A phenylalanine on a surface loop of the target, a bacterial thioredoxin domain-containing protein, was the landmark of this site, with framework side chains of the starting nanobody gathered around its ring. Every structure and outcome described here came from a computational model of the interface, and none was measured in a lab.

Target sequence: MKNKIIIGSTLLLLLSGCGGGPYKEFAQCLTDANVVMYGTDWCSHCADQKAMFGEDFDYINYVNCDFNADECSAAGVYGYPTWTIDGELLGAGVQTFQTLGKAASCTVPTVVFGQ

Starting nanobody sequence: DVQLVESGGGLVQPGGSLRLSCAASESIVPRFTMAWYRQGPGEQRELVAVITVGGRTTYADSVKGRFTISRDNAKNMVYLLMSNLRPEDTAVYYCNRRGRDPWGQGTQVTVSS

Predicted structure:
Amino acid sequence: MKNKIIIGSTLLLLLSGCGGGPYKEFAQCLTDANVVMYGTDWCSHCADQKAMFGEDFDYINYVNCDFNADECSAAGVYGYPTWTIDGELLGAGVQTFQTLGKAASCTVPTVVFGQ
Amino acid sequence: DVQLVESGGGLVQPGGSLRLSCAASESIVPRFTMAWYRQGPGEQRELVAVITVGGRTTYADSVKGRFTISRDNAKNMVYLLMSNLRPEDTAVYYCNRRGRDPWGQGTQVTVSS
Repeated sequence: MKNKIIIGSTLLLLLSGCGGGPYKEFAQCLTDANVVMYGTDWCSHCADQKAMFGEDFDYINYVNCDFNADECSAAGVYGYPTWTIDGELLGAGVQTFQTLGKAASCTVPTVVFGQ
Repeated sequence: DVQLVESGGGLVQPGGSLRLSCAASESIVPRFTMAWYRQGPGEQRELVAVITVGGRTTYADSVKGRFTISRDNAKNMVYLLMSNLRPEDTAVYYCNRRGRDPWGQGTQVTVSS
């Protein structure tokens, strides 16, 4: 018997949704799939990538290589940002949500920013 | 917002032990790799220990065999058990999500004969 009819959790979680923006679930899904972004705080392309997630970048597993040089070297990071999944290179440079979502099997949100 | 509060530092003699604690304000510890860093006088912060979501640990060579990182996911806590402390371990210690903002104020560890 599957116990997936436990409805109580959905009610409480929905009512306490005062955190996160439109990409929270997507960013959490990436992190749960062991997707990692390597970068630095001074890197302009890292800032561009962060801006795509907005406030929801807080849910991304980000490694700052200024403080984790040995980890970044072992991961094969040669430029910033670098994205991996399970330790394997996903891609270097800014990545689209479509690329990240496809690799991690995470649904890409259809939220339209701006106008 | 994430807040990190380190505690448990103090003054100890060489060879002594301390247990540092890190309380996170949100349920981030179960979902993220956590690490301890330290910053000595006039130095940059350096990595001390890492614990992955799966529980794998790694350590800087200078502390290997003397320090143990652990986590309590239910309490949203990370710990650093420091043994056989040396004067060169004197620093402000910080826990963090692998070098990202925000940082806590840290906890001072002073090892002095």

Positions are numbered sequentially along each chain, without an antibody numbering scheme. The phenylalanine was the target's F67, and the binder's Y37, R45 and W103 lay against it. Beside it, the binder's CDR3 ran along the target strand from Y62 to N64, while CDR1 reached the target's D32, Y59 and N61. Each variant was built from the best design so far, called the parent sequence, and compared with it. Mutated positions always belong to the binder.

The first variant changed R to K at position 31 and G to N at position 99, and predicted affinity for the target decreased. In the parent, R31 in CDR1 had formed a salt bridge with the target's D32, and the backbone of G99 in CDR3 had hydrogen bonded to the target's N64. The variant could not be placed reliably. Lysine kept the positive charge, so the side chain added at 99 was a plausible cause, although the effects could not be separated. Neither mutation was kept.

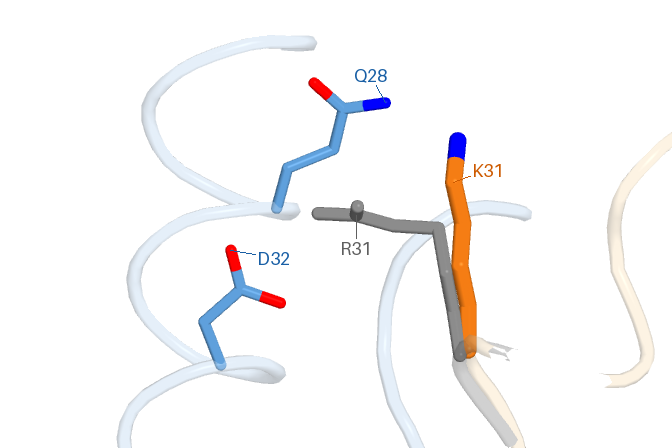
R to K at position 31 near the target's Q28 and D32, with the old side chain in gray, the new one in orange and target residues in blue. Here and below, any dashes link polar atoms that lie close in one sampled model; the text follows the consensus of the predictions, so the two can differ.

Changing R to K at position 97 and R to N at position 98 gave weaker predicted binding than the parent sequence. The binder's R97 had hydrogen bonded to the backbone of the target's D58. Its neighbor R98 had rested on the target's V63 and E71, formed a salt bridge with E71, paired backbone to backbone with N64 and made a backbone hydrogen bond to N68. No dependable pose emerged, perhaps because asparagine lacked arginine's reach and charge, and lysine its broad hydrogen-bonding tip. The parent was retained.

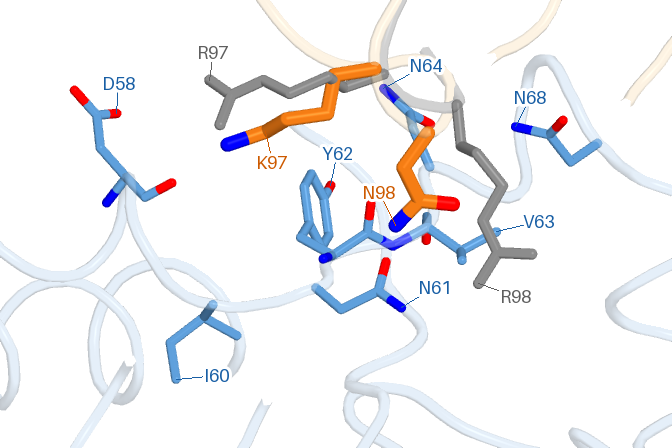
R to K at position 97 and R to N at position 98, with target residues including D58, V63, N64 and N68.

When V to I at position 53, R to N at position 98 and G to N at position 99 were introduced, the model predicted looser binding. The binder's V53, in CDR2, had made no lasting contact with the target. The other mutations fell where CDR3 met the target's N64, so they more likely explained why the pose became uncertain. This variant was also dropped.

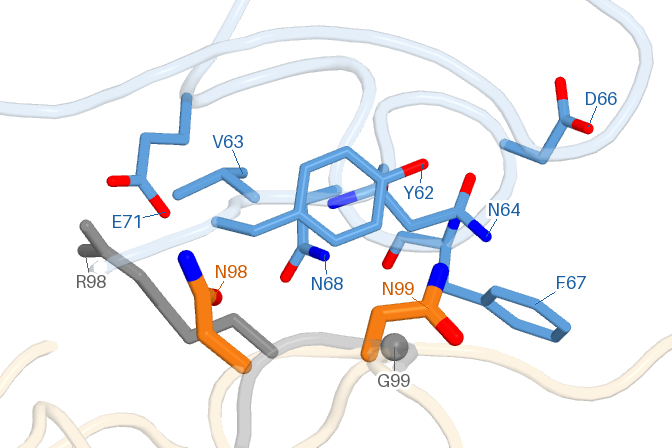
R to N at position 98 and G to N at position 99, beside the target's V63, N64, N68 and E71.

With R to H at position 31 and R to M at position 100, the binder was predicted to hold the target more firmly. H31 gave up the salt bridge and only grazed the target's T31 and D32. At 100, arginine had hydrogen bonded to the backbone of the target's F57 and I60 and leaned on Y62, whereas methionine packed against F57, D58 and Y62. A flexible, nonpolar side chain may have suited this aromatic patch better than a charged one, though neither mutation was tested alone. Both entered the parent sequence.

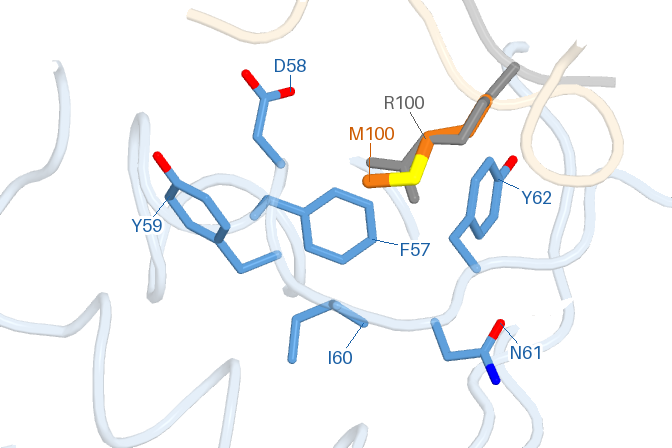
R to M at position 100, among the target's F57, D58, I60 and Y62.

Modelled binding under R to K at position 97 and G to S at position 99 was severely impaired. These residues had hydrogen bonded to the target's D58 backbone and N64, respectively, and the variant had no trustworthy pose. Both changes looked mild, but lysine offers fewer hydrogen-bond donors than arginine, and even serine can restrict a backbone shape that glycine allows. Neither was carried forward.

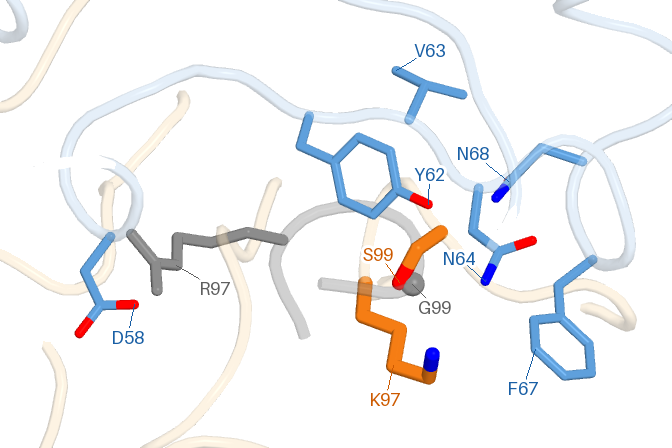
R to K at position 97 and G to S at position 99, near the target's D58 and N64.

After R to G at position 97, G to D at position 99 and M to Y at position 100, expected affinity fell sharply. Glycine removed the side chain that had reached the target's D58 backbone, aspartate added charge near the target's N64, and tyrosine put a rigid ring where methionine had fitted against the target's F57 and Y62. Any of these could have left the model unable to settle on a pose. The parent stood.

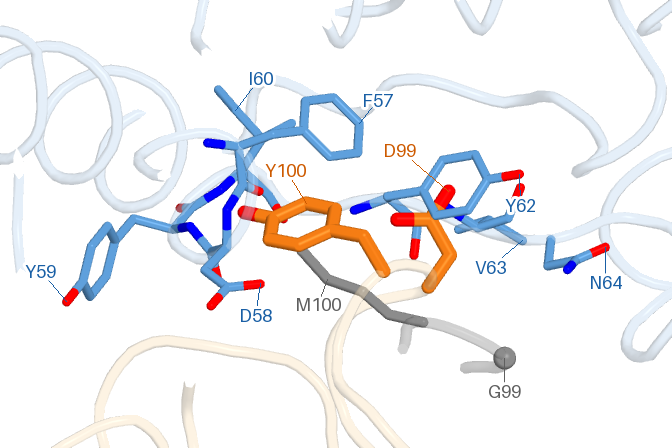
G to D at position 99 and M to Y at position 100, with the target's F57, D58, Y62 and N64.

A variant with R to N at position 98, G to N at position 99 and M to R at position 100 was computed to bind far more weakly than the parent sequence. In this parent, R98 also hydrogen bonded to the target's N61. The variant shortened that side chain, replaced the glycine beside it and returned a charge to the aromatic patch. Its placement was unreliable, and it was discarded.

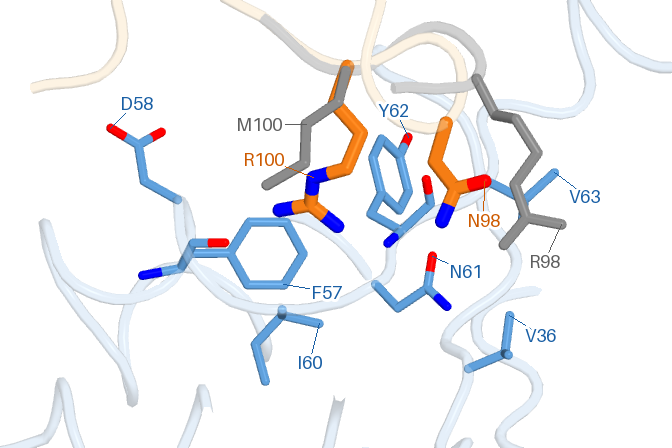
R to N at position 98 and M to R at position 100, near the target's F57, N61, Y62 and V63.

Introducing E to T at position 26 and R to S at position 98 led to much looser predicted binding, and the parent was kept. The binder's E26, in CDR1, had only brushed the target's Y59, so the lack of a clear pose probably traced to position 98. Serine could in principle keep the backbone hydrogen bonds, but could neither cover the target's V63 nor form a salt bridge with E71.

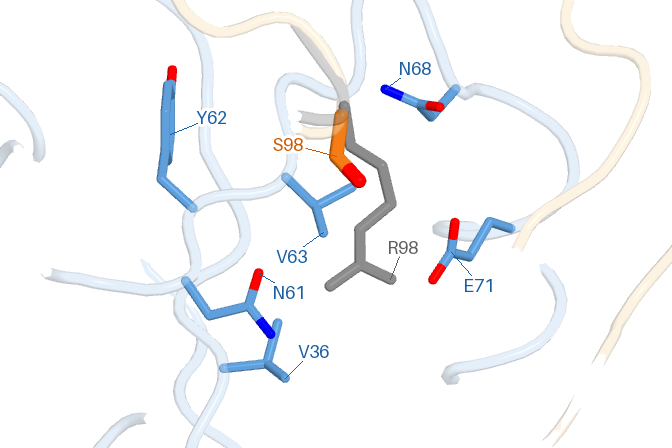
R to S at position 98, facing the target's N61, V63, N68 and E71.

With T to S at position 52 and R to G at position 98, the modelled binder held the target far less firmly. Its T52, in CDR2, had no consistent contact to lose. Glycine at 98 removed the whole side chain that had engaged the target's N61, V63 and E71, the likelier reason that no convincing complex was found. The parent remained in place.

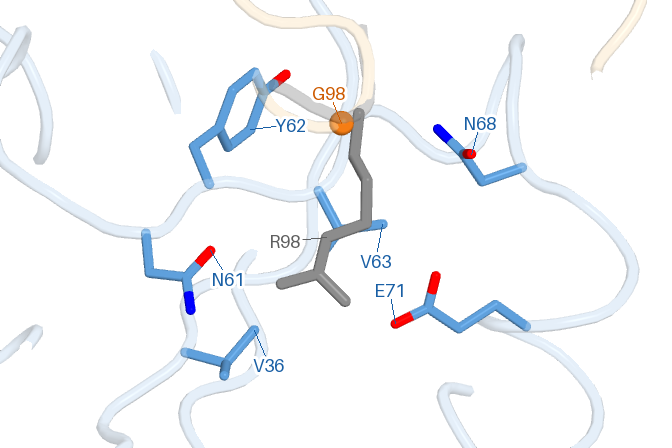
R to G at position 98, with the target's N61, V63, N68 and E71.

Predicted binding under E to H at position 26, R to H at position 97 and P to R at position 102 was greatly impaired. Of the original residues, only R97 had a definite contact, its hydrogen bond to the target's D58 backbone. Histidine may have been too short to make it, and losing the proline may have loosened CDR3. The pose was unresolved and the mutations were set aside.

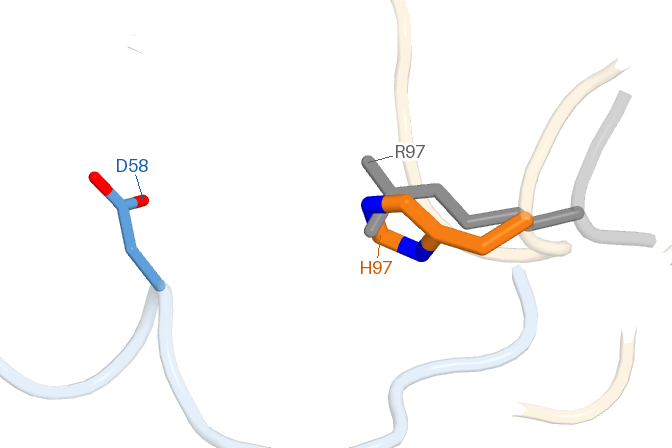
R to H at position 97, beside the target's D58.

Following F to L at position 32 and M to R at position 100, computed affinity dropped steeply. The binder's F32, in CDR1, had lain across the target's T31, Y59, I60 and N61, and M100 against F57, D58 and Y62. The variant had no reliable placement and was not kept. Since the starting design had docked with R100, the loss of the broad aromatic ring at 32 was the stronger suspect.

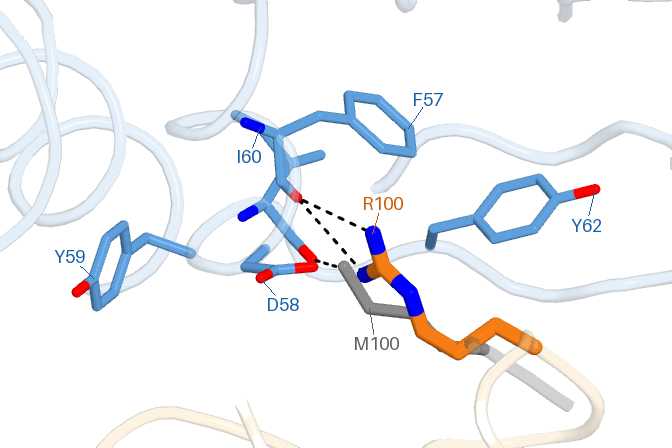
M to R at position 100, near the target's F57, D58 and Y62.

Against the parent sequence, P to L at position 30 with H to K at position 31 was predicted to bind far more strongly. Neither position 30 residue touched the target steadily, and K31 lost the faint contacts of H31. The gains appeared elsewhere: the binder's I28 packed on the target's Y59, and R97 added a hydrogen bond to the target's I60 backbone. Removing the proline may have let CDR1 settle differently, but this was not isolated. Both mutations were carried forward, and the result suggested that lysine at 31 had not been the main problem in the first variant.

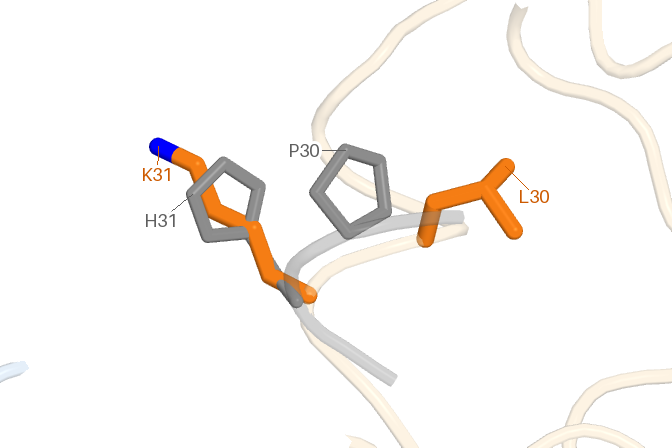
P to L at position 30 and H to K at position 31, with no target residue close enough to be drawn.

When R to K at position 97, R to W at position 98 and G to A at position 99 were introduced, the prediction was much looser binding. These residues had engaged the target's D58 and I60 backbone, the stretch around N64, and E71. The model found no secure pose. Tryptophan supplied bulk without a charge to pair with E71, and even alanine's methyl group may have been too much at 99. The parent was unchanged.

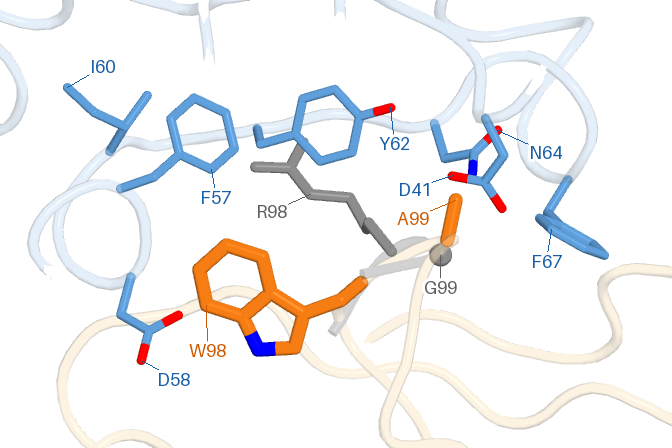
R to W at position 98 and G to A at position 99, with target residues including Y62, N64 and F67.

With I to K at position 28 and G to S at position 99, the binder was expected to hold the target much less firmly. Lysine put a charge where isoleucine had packed on the target's Y59, and serine again replaced the glycine bonded to the target's N64. Either could have accounted for the uncertain docking, and neither was retained.

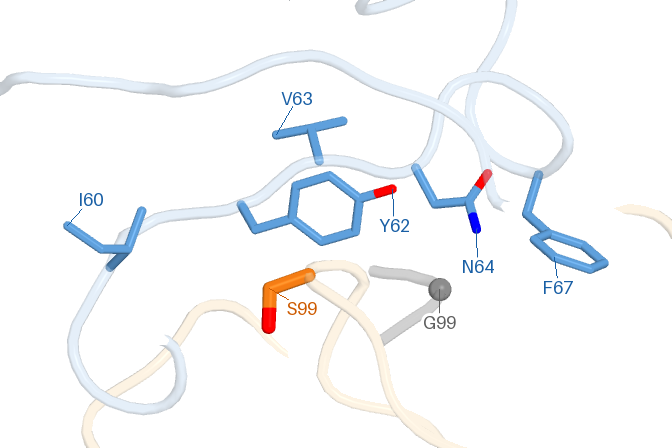
G to S at position 99, near the target's Y62, V63, N64 and F67.

Computed binding under F to R at position 32 and R to H at position 98 was badly impaired. Arginine replaced the ring that had covered the target's Y59, I60 and N61, while the shorter, mostly neutral histidine was an unlikely partner for the target's E71. The complex could not be modelled with confidence, and the parent stayed.

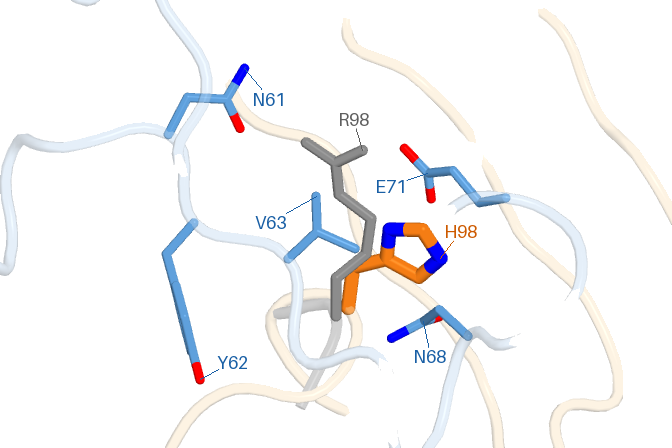
R to H at position 98, facing the target's N61, V63, N68 and E71.

After E to N at position 26 and G to D at position 99, predicted affinity decreased greatly, and the variant was rejected. The binder's E26 made no regular contact in this parent, which pointed to position 99 as the cause of the indeterminate pose. Glycine had bonded to the target's N64 through its backbone, and a side chain there may have crowded or distorted that approach.

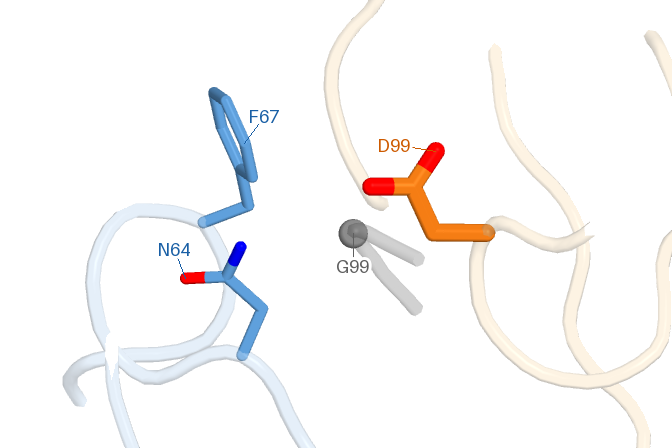
G to D at position 99, beside the target's N64 and F67.

Compared with the parent sequence, E to D at position 26, I to M at position 28 and D to N at position 101 gave stronger predicted binding. Position 26 still had no steady contact. M28 kept the packing on the target's Y59 and extended it to D58. In CDR3, D101 had sat close to the like charge of the target's D41, whereas N101 hydrogen bonded to it. Trading repulsion for a hydrogen bond plausibly helped, as did the wider packing, but their shares were unknown. All three mutations were kept.

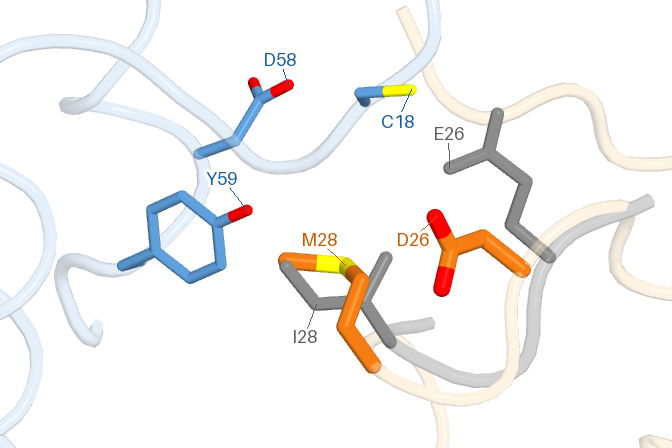
E to D at position 26 and I to M at position 28, with the target's C18, D58 and Y59.

That variant was the best overall, with a confidently modelled interface and far stronger predicted binding than the starting design. It differed from the start by D26, M28, L30, K31, M100 and N101.

Final nanobody sequence: DVQLVESGGGLVQPGGSLRLSCAASDSMVLKFTMAWYRQGPGEQRELVAVITVGGRTTYADSVKGRFTISRDNAKNMVYLLMSNLRPEDTAVYYCNRRGMNPWGQGTQVTVSS

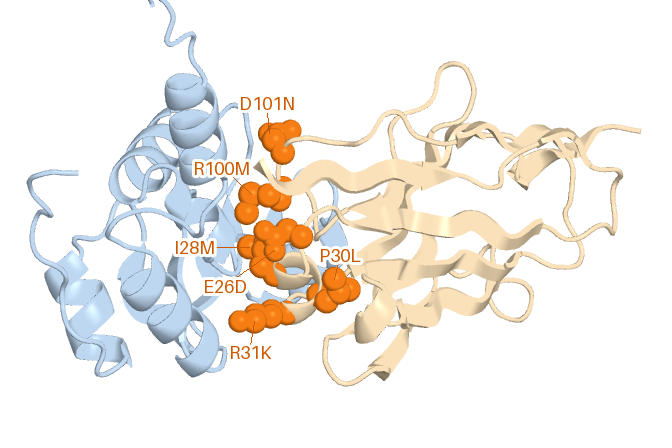
The whole final complex, with the target in pale blue, the binder in pale orange and side chains that differ from the start as orange spheres.

The predictions favored an intact CDR3 core: arginine at 97 to hydrogen bond with the target's D58 and I60 backbone, arginine at 98 to lie over V63 and pair with E71, and glycine at 99 next to N64. Every variant that altered this core was predicted to bind worse, even with conservative substitutions, although none carried a single mutation. Around the core, the favored designs had an aromatic ring at 32 on the target's Y59, I60 and N61, methionine at 100 against F57 and Y62, a nonpolar side chain at 28 on Y59, and a neutral amide at 101 facing D41. The binder's Y37, R45 and W103 stayed on the target's F67 but were never varied, and the salt bridge from position 31 appeared dispensable. The predictions argued against replacing either core arginine, adding a side chain at 99, losing the ring at 32 and, more tentatively, keeping proline at 30 or an acidic residue next to the target's D41.